# Side-chain changes in a minibinder against a cyanobacterial fibrillin-domain protein

The target is a plastid lipid-associated protein/fibrillin conserved domain-containing protein from Cyanobacteriota, possibly a single domain of it.

Target sequence: MQLLKKRDRKASLVTSMVDAKMIQSDESAEFDTLCRSTDLFDKQLGSWAFVATPDRSKAASESRMPPAVLGLIRLAVEDLKCFEVVEHQFGYWGLSFTNTVAIQPSNPAFCTNIPPSASGKTVLMGAPKSGLIEVSFKYPVRFVSGLVTSSRRTVLSAGDAEGNPIAQDEMPAPNLVGSNSPIAPGAPLRVKAPNIYRITFYAFDGQLVVDDLTFGF

Starting binder, 93 residues: SEELKKIVKENLEELYDEVKEIVDAAEEVPDGEGSDLKYQAAFAQLLYAYYSLVKGNMEGYQRAKRRFLRKLRKLSKKSQRALLKEVQKGVDN

In silico complex, binder last:
């Protein structure tokens, strides 16, 4: 149970003393409190979420992550640096990334093409191939979701251990900020299948932004 | 390696100076049609350049840098300033 606090801001005032019940969660130790607060819960993405923080050192203290049987795991990409190539920072959770860079949009005047992050300041983008983000899982997962903004039709595909396609979801048209698209920026795409070992967000030759990447076992 | 980190920082600082020179010389004109797509194309080349550089691929870096600068010159000064800030973030990282 090496589940790290989801909002790890240590605004631990949340988890602070108030609900000292022996919670196995943390910042959401007041999990029950946060869950009872429908407003906070709706804004933070569903119940019993766990947060995967990036690890650049050997802070992979023992992994006691129970196979995430109780909920969803959100990646704390806000803890990545701008222009950080994303590869194995989430390897403690079994994730590895290909063709992915973290970006922190700095300026509202700049943001017409990159929407504000739903969970913080950081989004994931494809590079060197702009229309591709790939994630591999060491252990099979059953659910993956992300908020997509793209200059092209975009497909979220899930594959099994051998790479066979087993699920997909589609954003059928571009949705850049300020475009005339009927699809708002940050469109949710989701895949659900029993043995997902790999996912790909694919926007062909377009520009691709993914926010709020979440997965579950 | 420490040597690669030094090379990366020096090249990004040089890139910053080149971008700043372009921005300082540009006229204040409003964004035209398709400006968002043009900005994203330039930004994609900047990401490509950054990725190549931190991976030690200097040839890839120089190609992507040339494409980036060419696209940058076609943007409004406002968009160029926004990209200058992005380059600064790379330098500071």
């Amino acid at each position: 149970m090496q589940l790290l606090k989801k909002r790890d801001r240590k605004a631990s005032l949340v988890t602070s003393m108030v609900d000292a019940k022996m919670i196995q969660s943390d910042e959401s130790a007041e999990f029950d409190t946060l869950c009872r607060s429908t407003d906070l819960f709706d804004k933070q993405l569903g119940s019993w979420a766990f947060v995967a923080t990036p690890d650049r050192s050997k802070a992979a203290s023992e992994s006691r992550m129970p196979p995430a049987v109780l909920g969803l795991i959100r990646l704390a990409v806000e803890d990545l640096k701008c222009f950080e190539v994303v590869e194995h920072q989430f390897g403690y959770w079994g994730l590895s990334f290909t063709n992915t860079v973290a970006i922190q949009p700095s300026n509202p005047a700049f943001c017409t093409n990159i929407p504000p992050s739903a969970s913080g300041k950081t989004v994931l983008m494809g590079a060197p191939k702009s229309g591709l983000i790939e994630v591999s899982f060491k252990y099979p997962v059953r659910f993956v979701s992300g908020l997509v903004t793209s200059s092209r039709r975009t497909v979220l595909s899930a594959g099994d251990a051998e790479g066979n396609p087993i699920a997909q979801d589609e954003m059928p048209a571009p949705n850049l900020v300020g475009s005339n698209s009927p699809i708002a920026p940050g469109a949710p795409l989701r895949v659900k299948a029993p043995n997902i070992y790999r996912i790909t967000f694919y926007a062909f030759d377009g520009q691709l932004v993914v926010d709020d990447l979440t997965f579950g076992f | 390696s420490e040597e690669l980190k030094k090379i990366v920082k020096e090249n990004l600082e040089e890139l910053y100076d080149e971008v700043k020179e372009i921005v300082d010389a540009a006229e204040e004109v409003p964004d035209g049609e398709g400006s968002d797509l043009k900005y994203q194309a330039a930004f994609a080349q900047l990401l490509y350049a950054y990725y190549s550089l931190v991976k030690g691929n200097m040839e890839g870096y120089q190609r992507a840098k040339r494409r980036f600068l060419r696209k940058l010159r076609k943007l409004s000064k406002k968009s160029q300033r926004a990209l200058l800030k992005e380059v600064q973030k790379g330098v500071d990282n």

The target site combines hydrophobic strand residues, Ile103 and Met125, with loop residues such as Phe83, Val85 and Ser106 and the helical Phe110. The binder meets it mainly through helices 2 and 4. All structures and binding effects here are computed, and none is measured. Each mutant is made from, and compared with, the best design so far, called the incumbent.

## 1. Val54Lys and Ala82Asp

Together, Val54Lys and Ala82Asp are predicted to stabilize the complex greatly. On helix 2, Lys54 keeps valine's contact with target Val85. On helix 4, Asp82 trades alanine's packing against target Phe110 for a hydrogen bond to Asn107. Binder Asp36, Phe43 and Leu47 also gain contacts. The new bond plausibly helps, but neither change can be credited alone. This mutant becomes the incumbent.

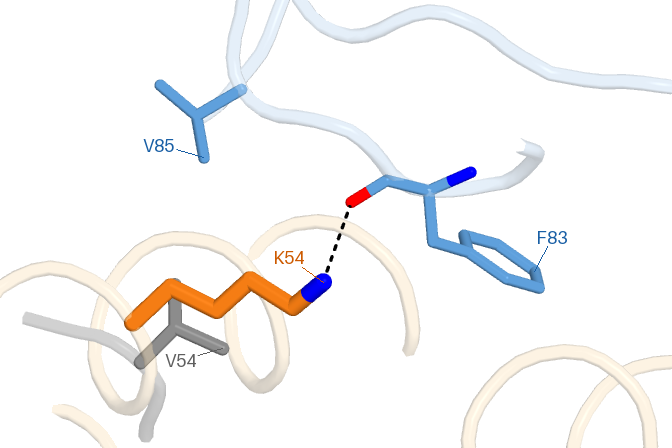
Val54Lys beside target Phe83 and Val85, with the old side chain gray, the new one orange and target residues blue. These views use one predicted model apiece and draw its polar contacts as dashes; the text goes by what most predictions agree on, which may be fewer bonds.

## 2. Leu47Met and Lys89Arg

With Leu47Met and Lys89Arg, the binder's predicted hold is weaker. Met47 on helix 2 keeps target Phe83, Ile103 and Met125 but loses Val101 and Ala127. Arg89 on helix 4 bonds to target Gln104 but lacks lysine's bond to Ser106. Binder Phe43 also loses some packing. Either change could be responsible, and neither is kept.

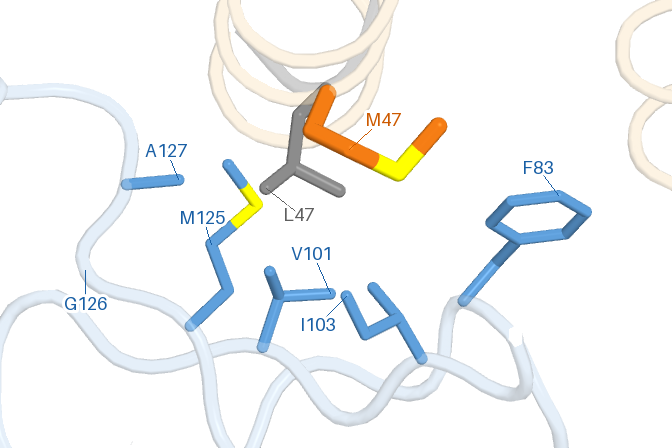
Leu47Met among target Phe83, Val101, Ile103, Met125 and Ala127.

## 3. Lys89Leu

When you put Lys89Leu into the binder, predicted affinity falls sharply. Leucine still touches target Cys82, but without an amino group it cannot donate hydrogen bonds to Ser106 or the Gln104 backbone. Binder Asp82 also loses its bond to target Asn107. This target loop seems to need a polar partner, and Lys89 stays.

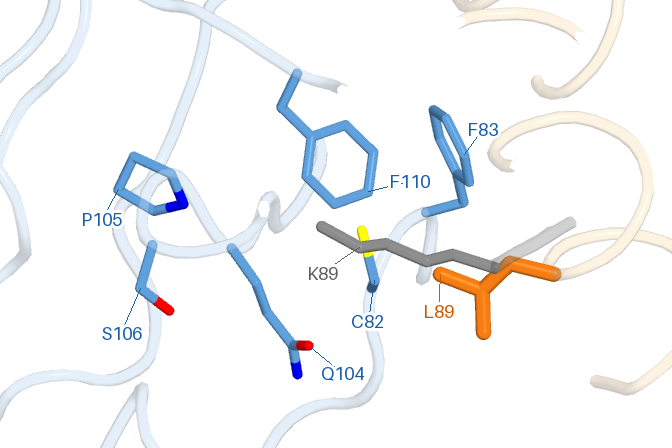
Lys89Leu near target Cys82, Gln104 and Ser106.

## 4. Ala25Glu and Asp82Glu

The pair Ala25Glu and Asp82Glu strongly destabilizes the modelled complex. In the incumbent, Ala25 on helix 1 makes no lasting target contact, while Asp82 bonds to target Asn107. The mutant cannot be placed reliably on the target, so its contacts are unknown. The longer Glu82 might misalign that bond, or Glu25 might disturb the binder's fold. Both are dropped.

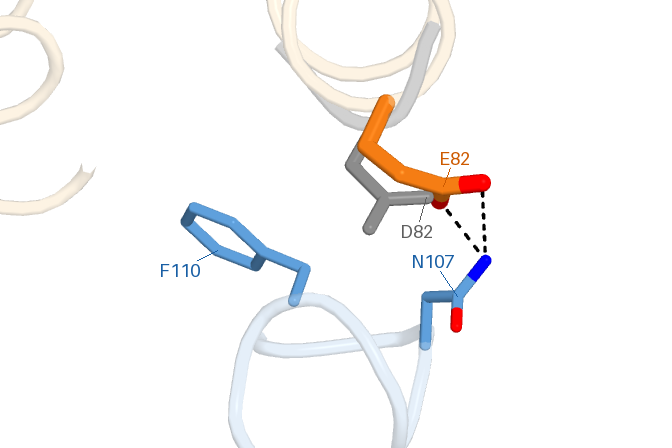
Asp82Glu with target Asn107 and Phe110.

## 5. Tyr50Ile

In the Tyr50Ile mutant, the computed hold on the target is much stronger. Both side chains lie against target Phe83 from helix 2, so the contacts do not explain the gain. Perhaps an aliphatic group fits against that ring more easily than a bulky phenol does. This mutant is the new incumbent.

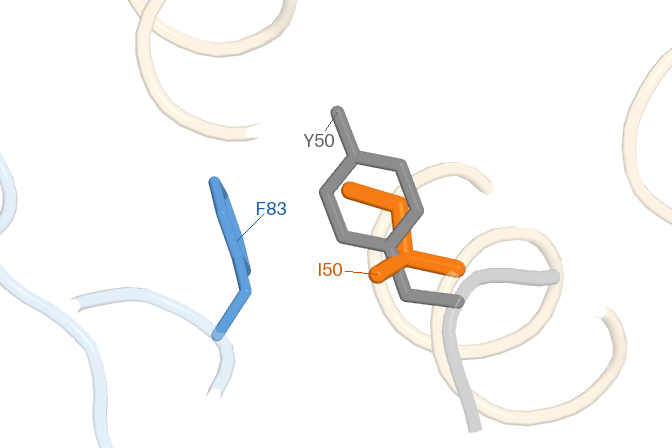
Tyr50Ile beside target Phe83.

## 6. Glu86Phe

With Glu86Phe in the binder, predicted affinity holds about level. Glu86 on helix 4 hydrogen-bonds to the backbone of target Ser106, whereas phenylalanine lies against Cys82, Phe83, Ile103, Gln104 and Pro105. Binder Asp82 gains a bond to target Ser106, while helix 2 loses some packing. Gains and losses appear to cancel, and the incumbent stays.

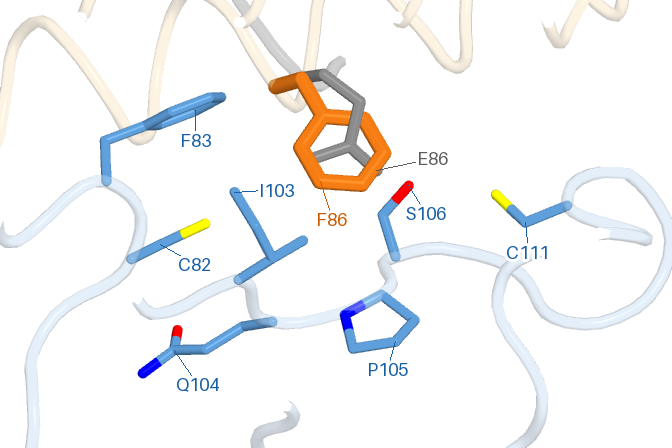
Glu86Phe among target Cys82, Phe83, Ile103, Gln104, Pro105 and Ser106.

## 7. Asn93Phe

Asn93Phe leaves the modelled complex about as stable as before. The binder's last residue touches target Lys81 and Cys82 with either side chain. The ring finds no new partner, which may be why its extra hydrophobic surface brings no benefit. Asn93 is retained.

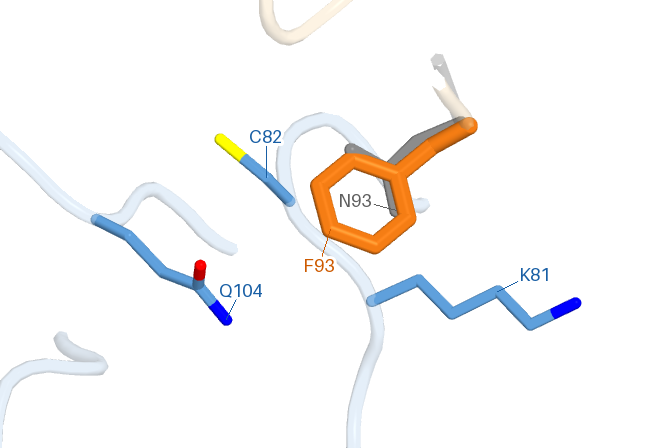
Asn93Phe near target Lys81, Cys82 and Gln104.

## 8. Phe43Gly

In the Phe43Gly mutant, the predicted hold is far weaker. Phe43 reaches from helix 2 into a hydrophobic cluster of target Phe83, Ile103, Phe110 and Met125. With glycine, no trustworthy bound arrangement emerges. Removing the ring probably empties the center of the interface, and glycine's flexibility may also loosen the helix. Phe43 stays.

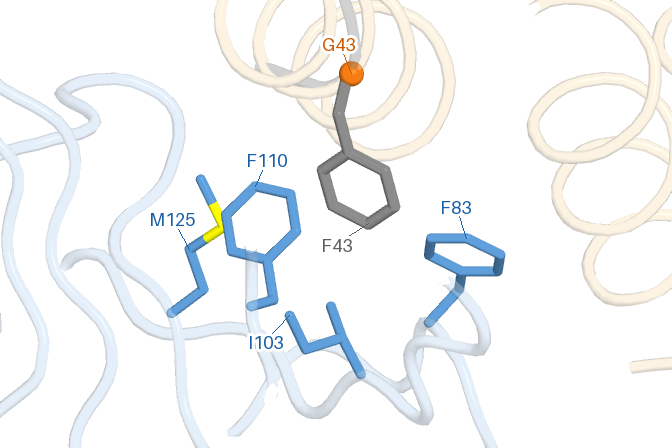
Phe43Gly laid onto the incumbent's pose, with target Phe83, Ile103, Phe110 and Met125.

## 9. Tyr51Phe

When you introduce Tyr51Phe, computed affinity drops steeply. The ring on helix 2 keeps target Val85, Ala127 and Pro128 and adds Val101, while packing elsewhere shifts in both directions. These contacts do not account for so large a loss. The missing hydroxyl presumably matters, although no hydrogen bond from it to the target is seen. Tyr51 stays.

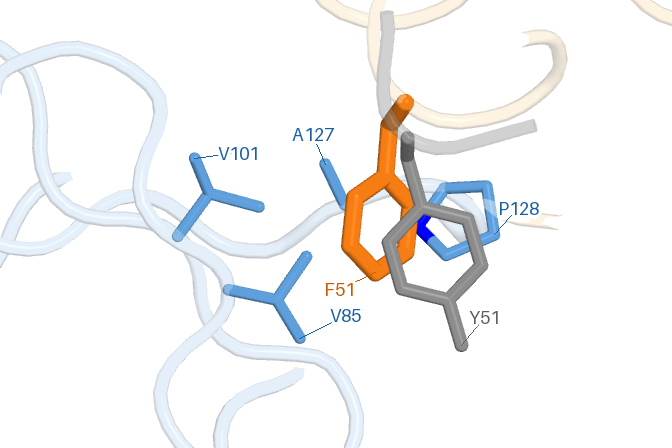
Tyr51Phe among target Val85, Val101, Ala127 and Pro128.

## 10. Lys9Arg

Lys9Arg leaves the predicted stability of the complex essentially unchanged. Neither residue makes steady contact with the target from this helix 1 position, and both are positively charged, so the interface probably notices little. The change is not kept.

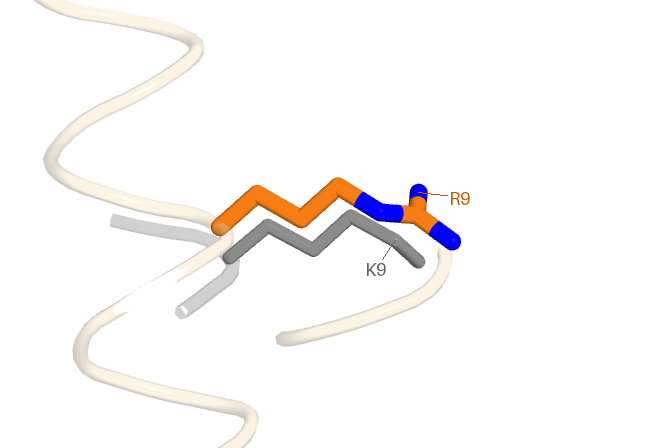
Lys9Arg, with no target residue near enough to draw.

## 11. Asn93Leu

With Asn93Leu, the binder's modelled hold is about the same. The terminal residue keeps target Cys82 and exchanges Lys81 for Phe83, while binder Phe43 and Lys89 lose touch with that ring. As with phenylalanine, a hydrophobic residue here seems to add nothing overall, and the incumbent stands.

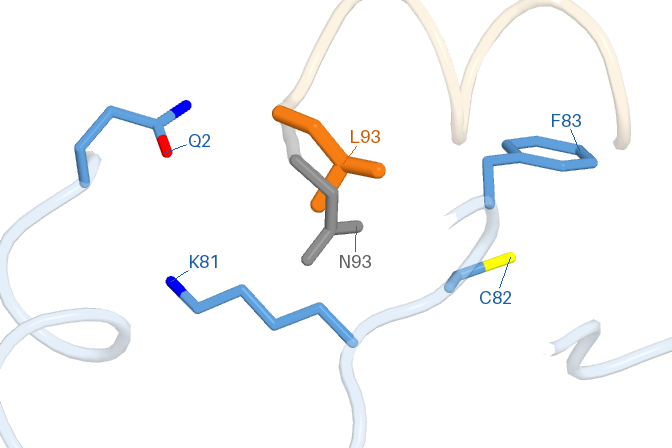
Asn93Leu near target Lys81, Cys82 and Phe83.

## 12. Glu86Leu

Put Glu86Leu into the binder and predicted affinity falls. Leucine gives up the hydrogen bond to the target's Ser106 backbone and settles against Ala109 and Phe110. Binder Asp36, Tyr39 and Gln40 lose contacts in that same region. Phenylalanine also gave up the bond but packed on a different patch, which may compensate better. Glu86 stays.

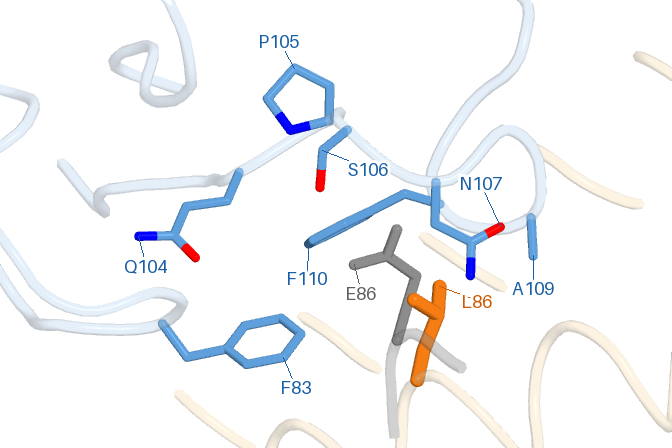
Glu86Leu with target Ser106, Asn107, Ala109 and Phe110.

## 13. Leu47Ala

Leu47Ala stabilizes the computed complex. Leucine touches target Phe83, Val101, Ile103, Met125 and Ala127, and alanine keeps only Phe83. However, binder Leu37 now rests on the target loop at Leu176, Gly178 and Ser179. A small, helix-favoring residue may let helix 2 settle in a way that leucine or methionine does not. This mutant becomes the incumbent.

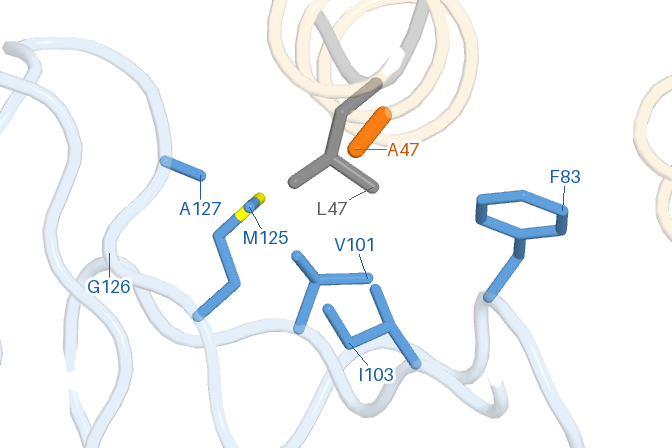
Leu47Ala among target Phe83, Val101, Ile103, Met125 and Ala127.

## 14. Gln40Ile and Ala41Thr

In the mutant with Gln40Ile and Ala41Thr, the predicted hold hardly changes. On helix 2, Ile40 keeps target Phe110 and gains Gln207, but loses Leu176 and glutamine's bond to the Val177 backbone. Binder residue 41 only grazes target Gln207 either way. Binder Leu37 leaves its target loop, perhaps offset by Phe43 reaching target Met125. Neither change is carried forward.

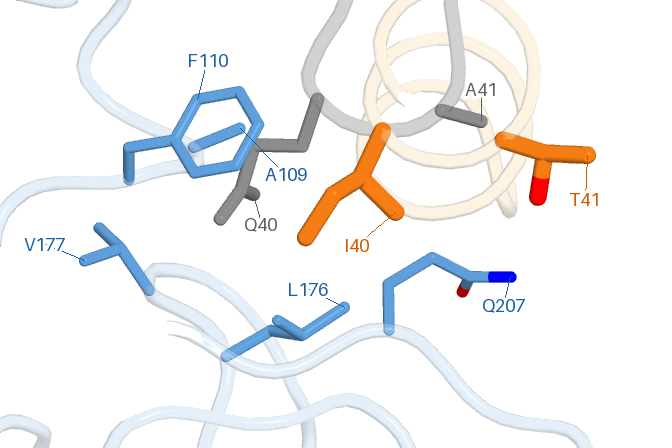
Gln40Ile and Ala41Thr near target Phe110, Leu176, Val177 and Gln207.

## 15. Ile50Met

When you substitute Ile50Met, modelled affinity holds roughly steady. Methionine meets target Phe83 as isoleucine does, suggesting that branched and unbranched nonpolar chains both suit this spot better than tyrosine. The incumbent keeps Ile50.

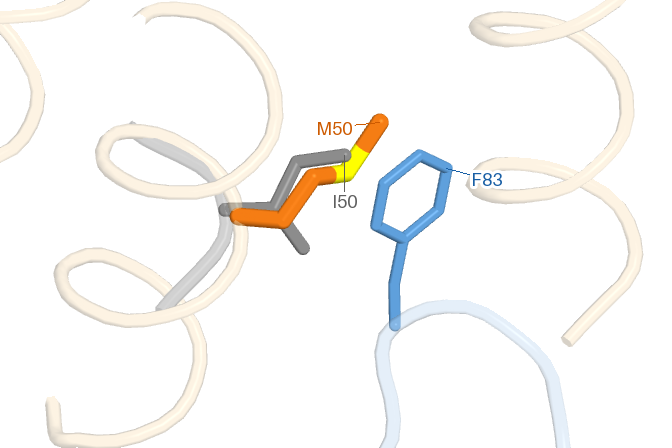
Ile50Met beside target Phe83.

## 16. Asp36Glu

Asp36Glu has little effect on the predicted stability of the complex. From helix 2, aspartate brushes target Ala109 and Val177, and glutamate brushes Val177 and Gly178. The length of the acid seems unimportant at this rim of the interface, and Asp36 stays.

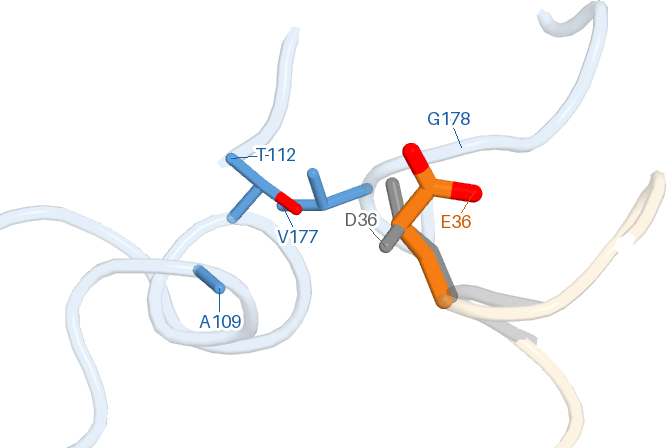
Asp36Glu near target Ala109, Val177 and Gly178.

## 17. Ala47Pro and Glu86Gly

With Ala47Pro and Glu86Gly, the computed hold is much weaker. Pro47 keeps target Phe83 and adds Met125, but Gly86 loses glutamate's hydrogen bonding to target Ser106, and binder Leu37 comes away from its target loop. Proline tends to kink helices and glycine to loosen them, so either could contribute. The incumbent stays.

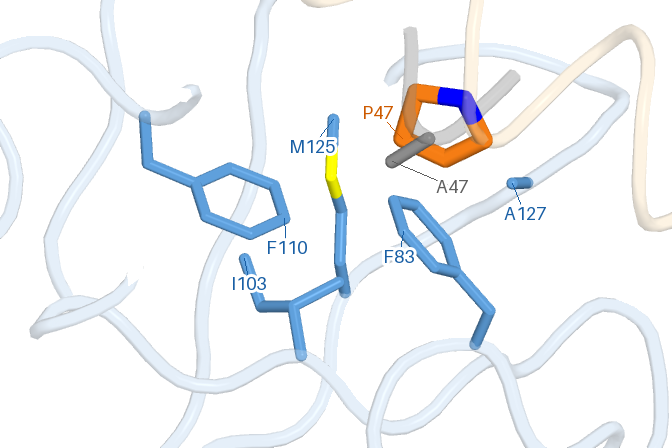
Ala47Pro among target Phe83, Ile103 and Met125.

## What this target wants from a binder

The best design is mutant 13, which carries Leu47Ala, Tyr50Ile, Val54Lys and Ala82Asp. It is predicted to bind far better than the start, with a confidently modelled interface.

Final binder: SEELKKIVKENLEELYDEVKEIVDAAEEVPDGEGSDLKYQAAFAQLAYAIYSLKKGNMEGYQRAKRRFLRKLRKLSKKSQRDLLKEVQKGVDN

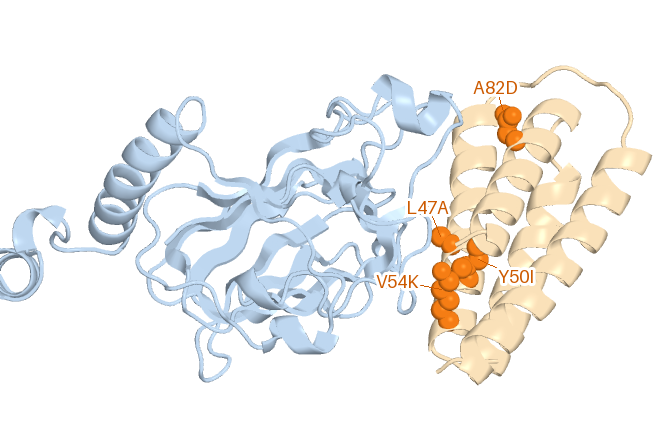
The final complex, with the target pale blue, the binder pale orange and side chains that differ from the start as orange spheres.

On binder helix 2, the predictions favor Phe43 in the hydrophobic cluster around target Phe83, Ile103 and Phe110, and Tyr51, hydroxyl included, against target Val85, Ala127 and Pro128. Between them, they favor a small alanine at 47 and isoleucine or methionine at 50, both facing target Phe83. At one end, binder Leu37 meets the target's Leu176 loop. At the other, binder Lys54 bonds to the backbone of target Phe83, and the untested Lys55 forms a salt bridge with target Glu87.

On helix 4, they favor polar partners for the target loop from Gln104 to Asn107. The evidence is clearest for binder Lys89, while Asp82 is supported only in company with Lys54. At binder position 86, glutamate and phenylalanine do about equally well, and leucine does worse.

Binder positions 9, 36 and 93, and 40 and 41 as a pair, tolerate the changes tried without predicted gain. The predictions argue against removing the Phe43 ring, the Tyr51 hydroxyl or the Lys89 amino group and, less directly, against placing proline or glycine in the interface helices.